A minibinder against a retrotransposon gag domain-containing protein

The starting design was a three-helix minibinder of 63 residues, set against a largely helical surface of a retrotransposon gag domain-containing protein from Neoptera.

Target: MEFKPPANLSLQGNLSENWRKFRQNFEIYLKASDKSTKDDETKIAIQLNIIGEDAVEVYNTFTLSETDMVSFPAVLKAFDDHCSPKKNIVFERFKFFSRVQQEGEGFDQFLTDIKKLSKSCEFGLLSDEMVRDRIVLGIYDKVMQERLLRVEDLDLAKAVNLCRAAEISNIKQTVTHSGRIVKLPNKFKDYFM

Starting binder: SSSENETPAERLQRRLIRLMFIIVTFGDRDARDQVFRAIEEGASDDELLALMTRLAREIEAAQ

Its first helix laid Ile17, Phe21, Val24 and Phe26 along a mostly hydrophobic stretch of the target. The second covered target Val90, Phe91 and Phe94, and the third reached target Leu184 and Phe192. All structures and outcomes here were computed, and no binding was measured. Each mutant was built on and compared with the baseline, the best design up to that point.

The first mutant combined I17V and D45Q. Ile17 sat among target Arg93, Phe123, Leu126 and Met130, and Asp45 formed a salt bridge with target Lys86. With these introduced, predicted binding weakened greatly. Valine kept the same neighbours, but Gln45 found no lasting partner, and other polar links to target Lys86 and Lys87 disappeared. Looser packing or lost charge pairing could be responsible.

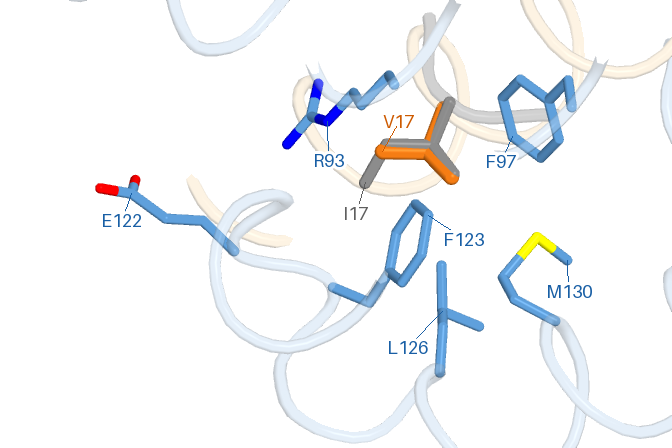
I17V near target Phe123, Leu126 and Met130, with the old side chain gray, the new one orange and target residues blue. In every panel, a dashed line is a polar contact in that particular model; the discussion ignores those that don't recur across predictions.

Next came R18T and F21W. Arg18 paired with target Glu129 and touched Tyr191, while Phe21 lay against target Phe97, Asp133, Leu137, Phe188 and Tyr191. This mutant showed a large loss of predicted affinity. Threonine gave up the salt bridge, and tryptophan traded target Asp133 and Tyr191 for Leu184; either change may have hurt.

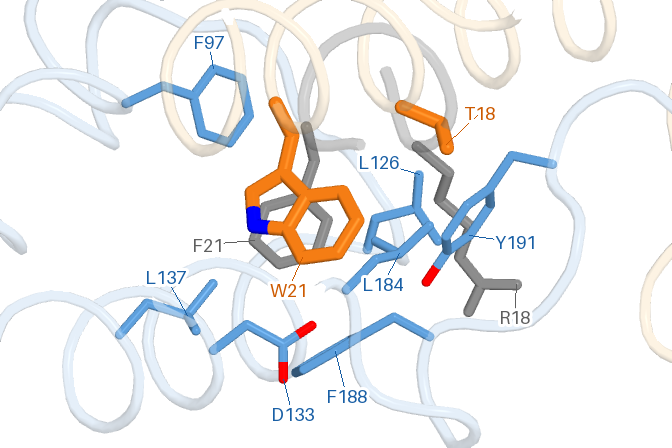
F21W and R18T with target Phe97, Asp133, Leu137 and Tyr191.

I17W and E60T altered the isoleucine beside target Phe123 and a third-helix glutamate resting on target Leu184 and Phe192. Were they made, binding would probably be severely compromised. No reliable placement emerged, so crowding by the tryptophan is only a guess.

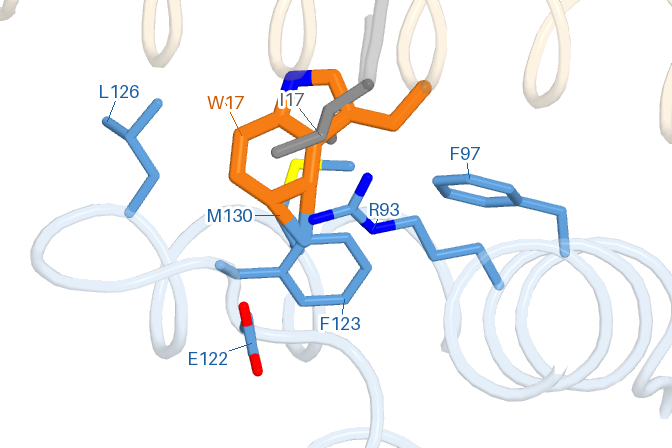
I17W with target Arg93, Phe123, Leu126 and Met130.

V24Y and A43E replaced a valine lying on target Phe94, Phe97 and Ser98 and a loop alanine whose backbone bonded to target Lys86. The substitutions sharply reduced predicted affinity. Glu43 kept the hydrogen bond, while Tyr24 lost target Ser98, perhaps because a long ring fitted poorly there.

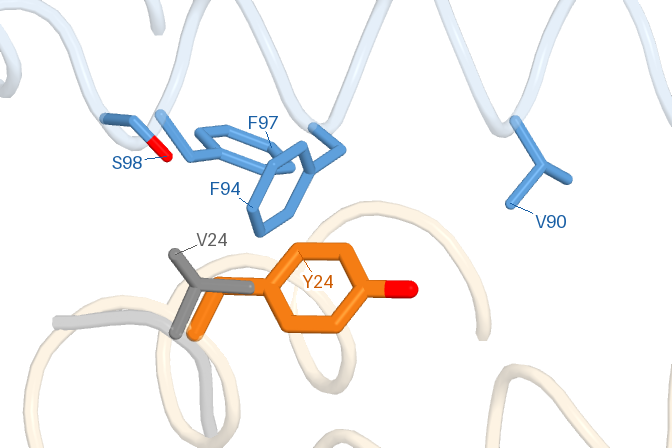
V24Y with target Phe94, Phe97 and Ser98.

R18Y alone replaced the arginine paired with target Glu129. With it in place, the modelled target was engaged about as well as by the baseline, which was retained. Tyrosine hydrogen-bonded to target Glu129 and touched Met130 and Tyr191, apparently a fair exchange for the salt bridge.

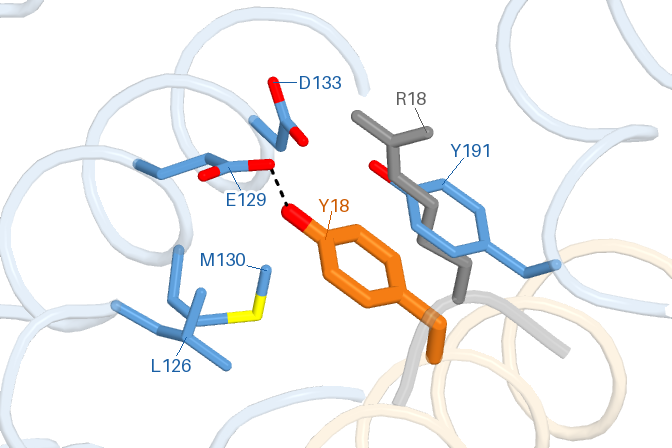
R18Y with target Glu129, Met130 and Tyr191.

F26A and F36M removed two rings, the first lying on target Leu137, Lys183, Leu184 and Pro185, the second on target Phe91 and Phe94. The pair was predicted to be detrimental to binding. Methionine preserved its partners, whereas alanine merely grazed target Ile181, suggesting that the missing bulk at position 26 mattered.

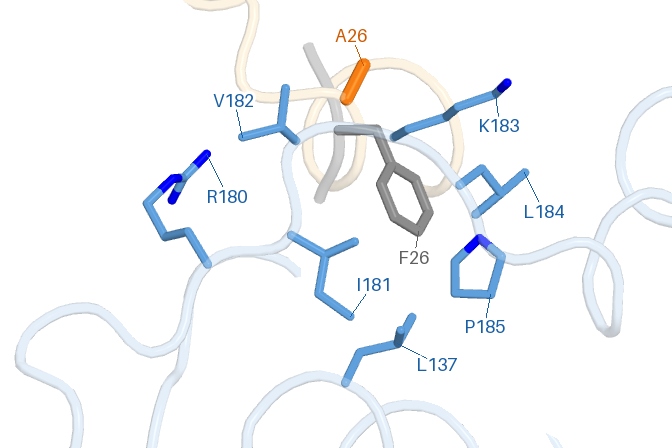
F26A with target Leu137, Ile181, Leu184 and Pro185.

F36W and E60S changed the ring on target Phe91 and Phe94 and the glutamate on target Leu184 and Phe192. Once they were introduced, predicted binding improved, and this became the baseline. Trp36 kept both aromatic partners and Ser60 kept target Phe192. Binder Ile39 and Glu40 also closed onto target Phe91, and that fuller coverage may have outweighed losing the salt bridge from Glu40 to target Lys87.

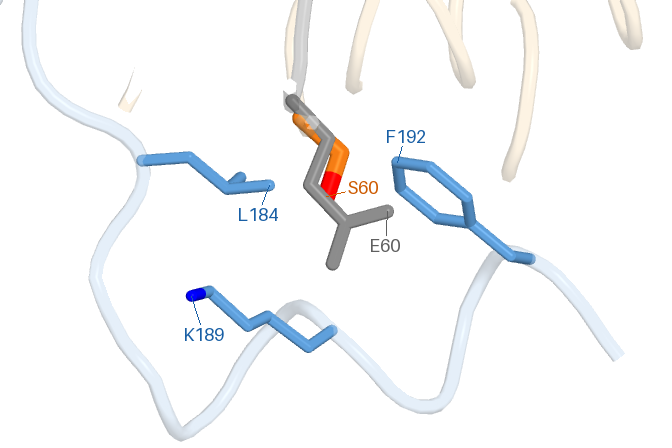
E60S with target Leu184, Lys189 and Phe192.

F21W was then paired with R32A. Phe21 still lay by target Phe97 and Leu137, and Arg32 stood near the like-charged target Arg180. The result was a loss of predicted affinity. Tryptophan kept the same partners and alanine brushed target Phe94, but contacts elsewhere with target Arg93, Ser98 and Met193 slipped. The larger ring may have nudged the first helix.

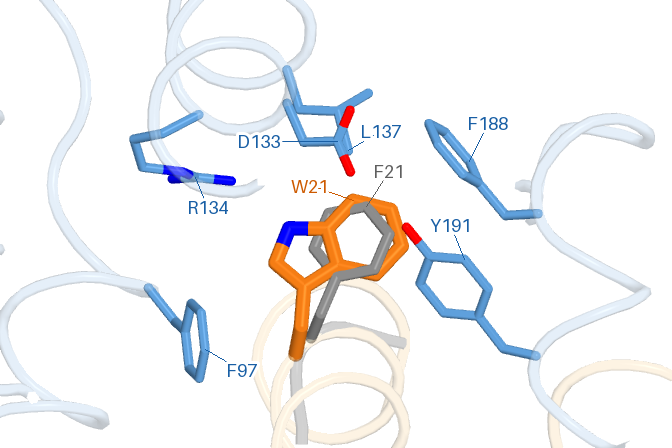
F21W with target Phe97, Asp133, Leu137 and Phe188.

V35W and G42Q changed a second-helix valine on target Phe94 and a loop glycine with no lasting target contact. If they were made, binding would probably be little affected, so the baseline stood. Trp35 met target Val90 instead and Gln42 stayed free, seemingly an even trade.

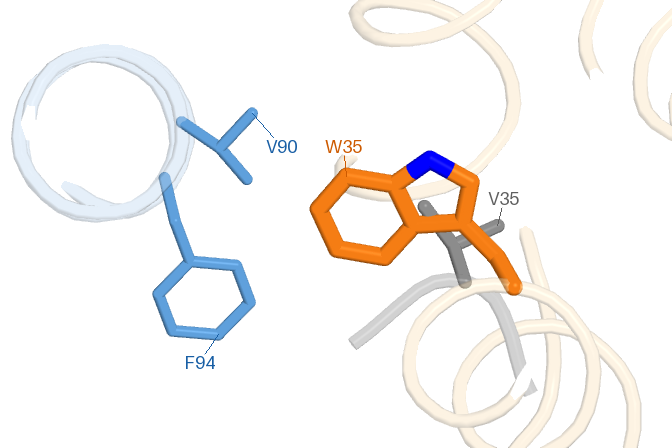
V35W with target Val90 and Phe94.

F21Y and A43F added a hydroxyl to the ring beside target Asp133 and enlarged an alanine that now only skimmed target Lys86. The substitutions enhanced predicted affinity, and both were carried forward. Tyr21 retained the old packing, added target Met130 and hydrogen-bonded to Asp133. Phe43 had no stable partner, so tyrosine is the likelier contributor, though it was not tested alone.

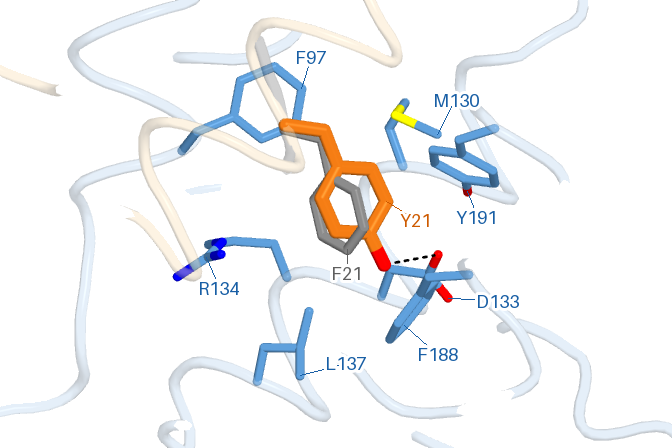
F21Y with target Phe97, Met130, Asp133 and Leu137.

Y21P and F26A removed that tyrosine and the ring spanning target Leu137, Phe188 and the Lys183 to Pro185 loop. With these in place, the target was predicted to be engaged far worse than by the baseline. The binder shifted, Pro21 touched only target Phe97, and Ala26 held nothing. Besides the lost packing, proline probably strained the helix.

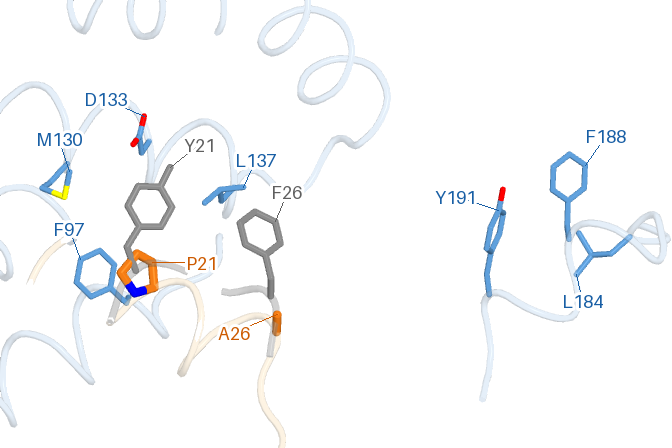
Y21P and F26A with target Phe97, Leu137, Leu184 and Phe188.

T25F and I39Y followed. Thr25 hydrogen-bonded to target Arg134 and touched Leu137, and Ile39 nestled against target Val90, Phe91 and Phe94. The pair was predicted to be strongly detrimental. Phe25 kept its neighbours without the hydrogen bond, and Tyr39 left both target rings, touching Lys86 and Val90. These sites may suit compact side chains.

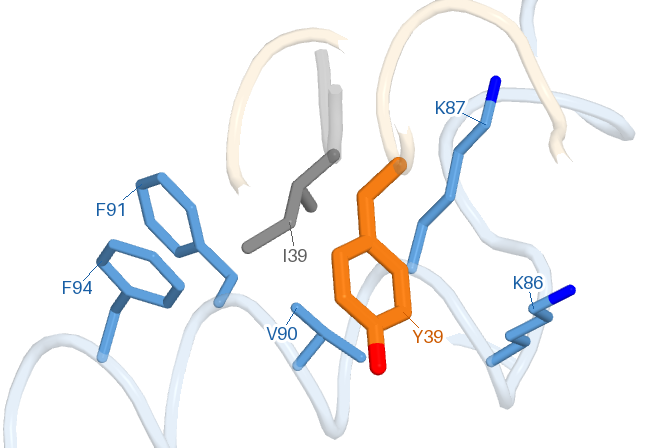
I39Y with target Lys86, Val90, Phe91 and Phe94.

M20L and S44R replaced a methionine on target Phe94 and Phe97 and a loop serine with no regular partner. Introducing them weakened predicted binding. Leu20 added target Arg93 and Arg44 grazed target Lys86, but binder Gln13 lost its bond to target Arg93, and Tyr21 swapped the target Asp133 side chain for backbone partners. Branched leucine may have reseated the helix.

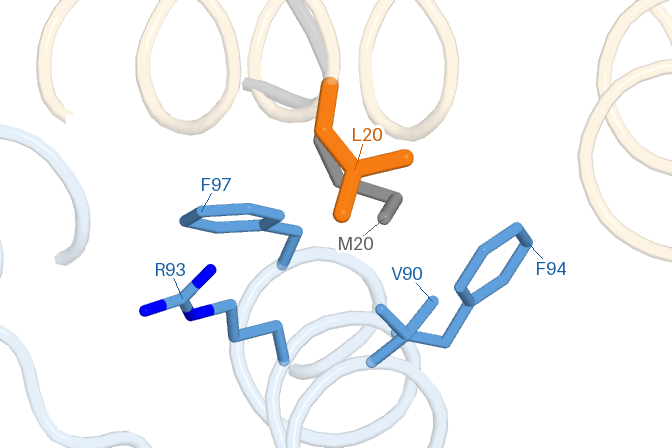
M20L with target Arg93, Phe94 and Phe97.

Y21F and V24T removed the hydroxyl bonded to target Asp133 and put one into the site against target Phe94, Phe97 and Ser98. This mutant gave a large predicted affinity loss. The Asp133 bond vanished, and Thr24 lost target Ser98, although its backbone bonded to Arg180. A polar group against aromatic rings plausibly added to the cost.

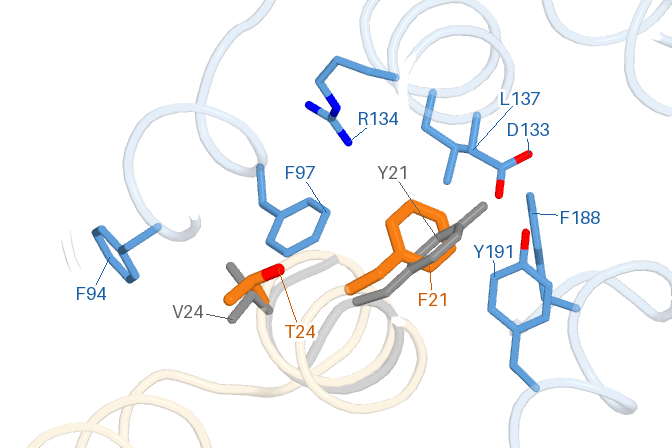
Y21F and V24T with target Phe94, Phe97 and Asp133.

Q13A and I17V shortened a glutamine hydrogen-bonded to target Arg93 and the isoleucine against target Arg93, Phe123 and Leu126. Were both made, binding would probably be badly compromised. The complex was too uncertain for its contacts to explain why.

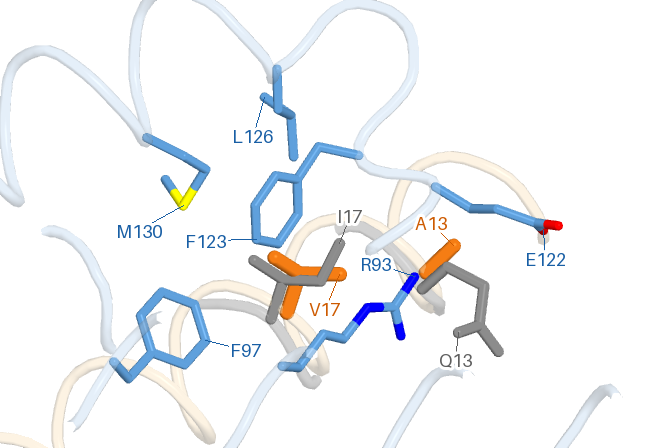
I17V and Q13A with target Arg93, Phe123 and Leu126.

R18Y returned on a baseline where Arg18 touched only target Tyr191. The substitution enhanced predicted affinity and was kept. Tyr18 hydrogen-bonded to target Glu129 and lay against Leu126, Met130, Phe188 and Tyr191, while binder Arg14 and Leu19 also gained target Tyr191. This time there was no salt bridge to surrender, which may explain why a previously neutral change helped.

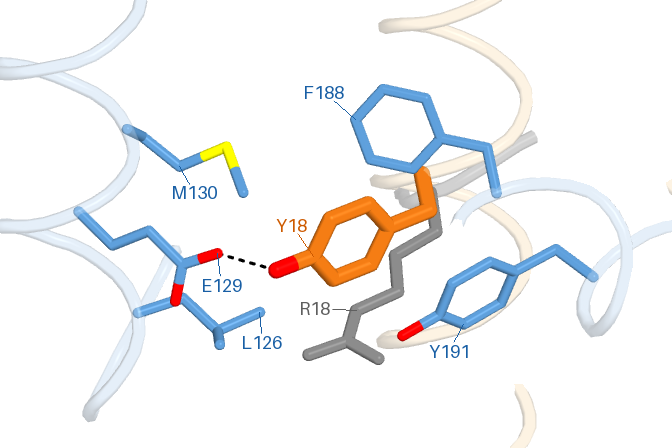
R18Y with target Leu126, Glu129, Met130, Phe188 and Tyr191.

E40H and R57E changed two charged residues. Glu40 touched target Phe91 and bonded through its backbone to Lys87, and Arg57 bonded to the backbone of target Phe192 and Met193. With both substitutions in place, predicted engagement about matched the baseline, which stayed. His40 kept target Phe91 and moved its backbone bond to target Thr61, while Glu57 disengaged. The contacts do not explain why this cost so little.

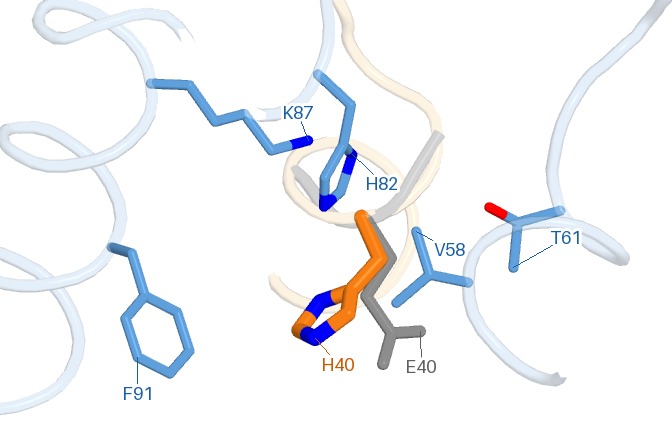
E40H, with the old binder laid onto the new pose, near target Thr61, Lys87 and Phe91.

The best design overall carried R18Y, F21Y, F36W, A43F and E60S. It had a confidently modelled interface and was predicted to bind far better than the start.

Final binder: SSSENETPAERLQRRLIYLMYIIVTFGDRDARDQVWRAIEEGFSDDELLALMTRLAREISAAQ

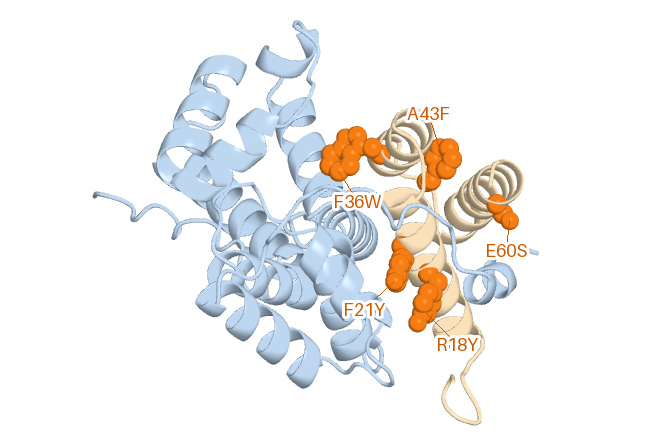
The final complex, with the target pale blue, the binder pale orange and side chains that differ from the start as orange spheres.

The predictions favored a hydrophobic first helix with tyrosines at 18 and 21, whose rings packed while their hydroxyls could reach target Glu129 and Asp133. Around them, they favored keeping Gln13 for target Arg93, Ile17 against target Phe123 and Leu126, flexible Met20 and compact Val24 over target Phe94 and Phe97, small Thr25, and Phe26 on the target loop around Leu184. On the second helix, a large aromatic at 36 and a branched aliphatic at 39 covered target Phe91 and Phe94. Most substitutions came in pairs, so individual blame is uncertain, but the predictions disfavored mutants that resized Ile17, put tryptophan or proline at 21, made 24 bulky or polar, stripped the ring from 26, or placed aromatics at 25 and 39.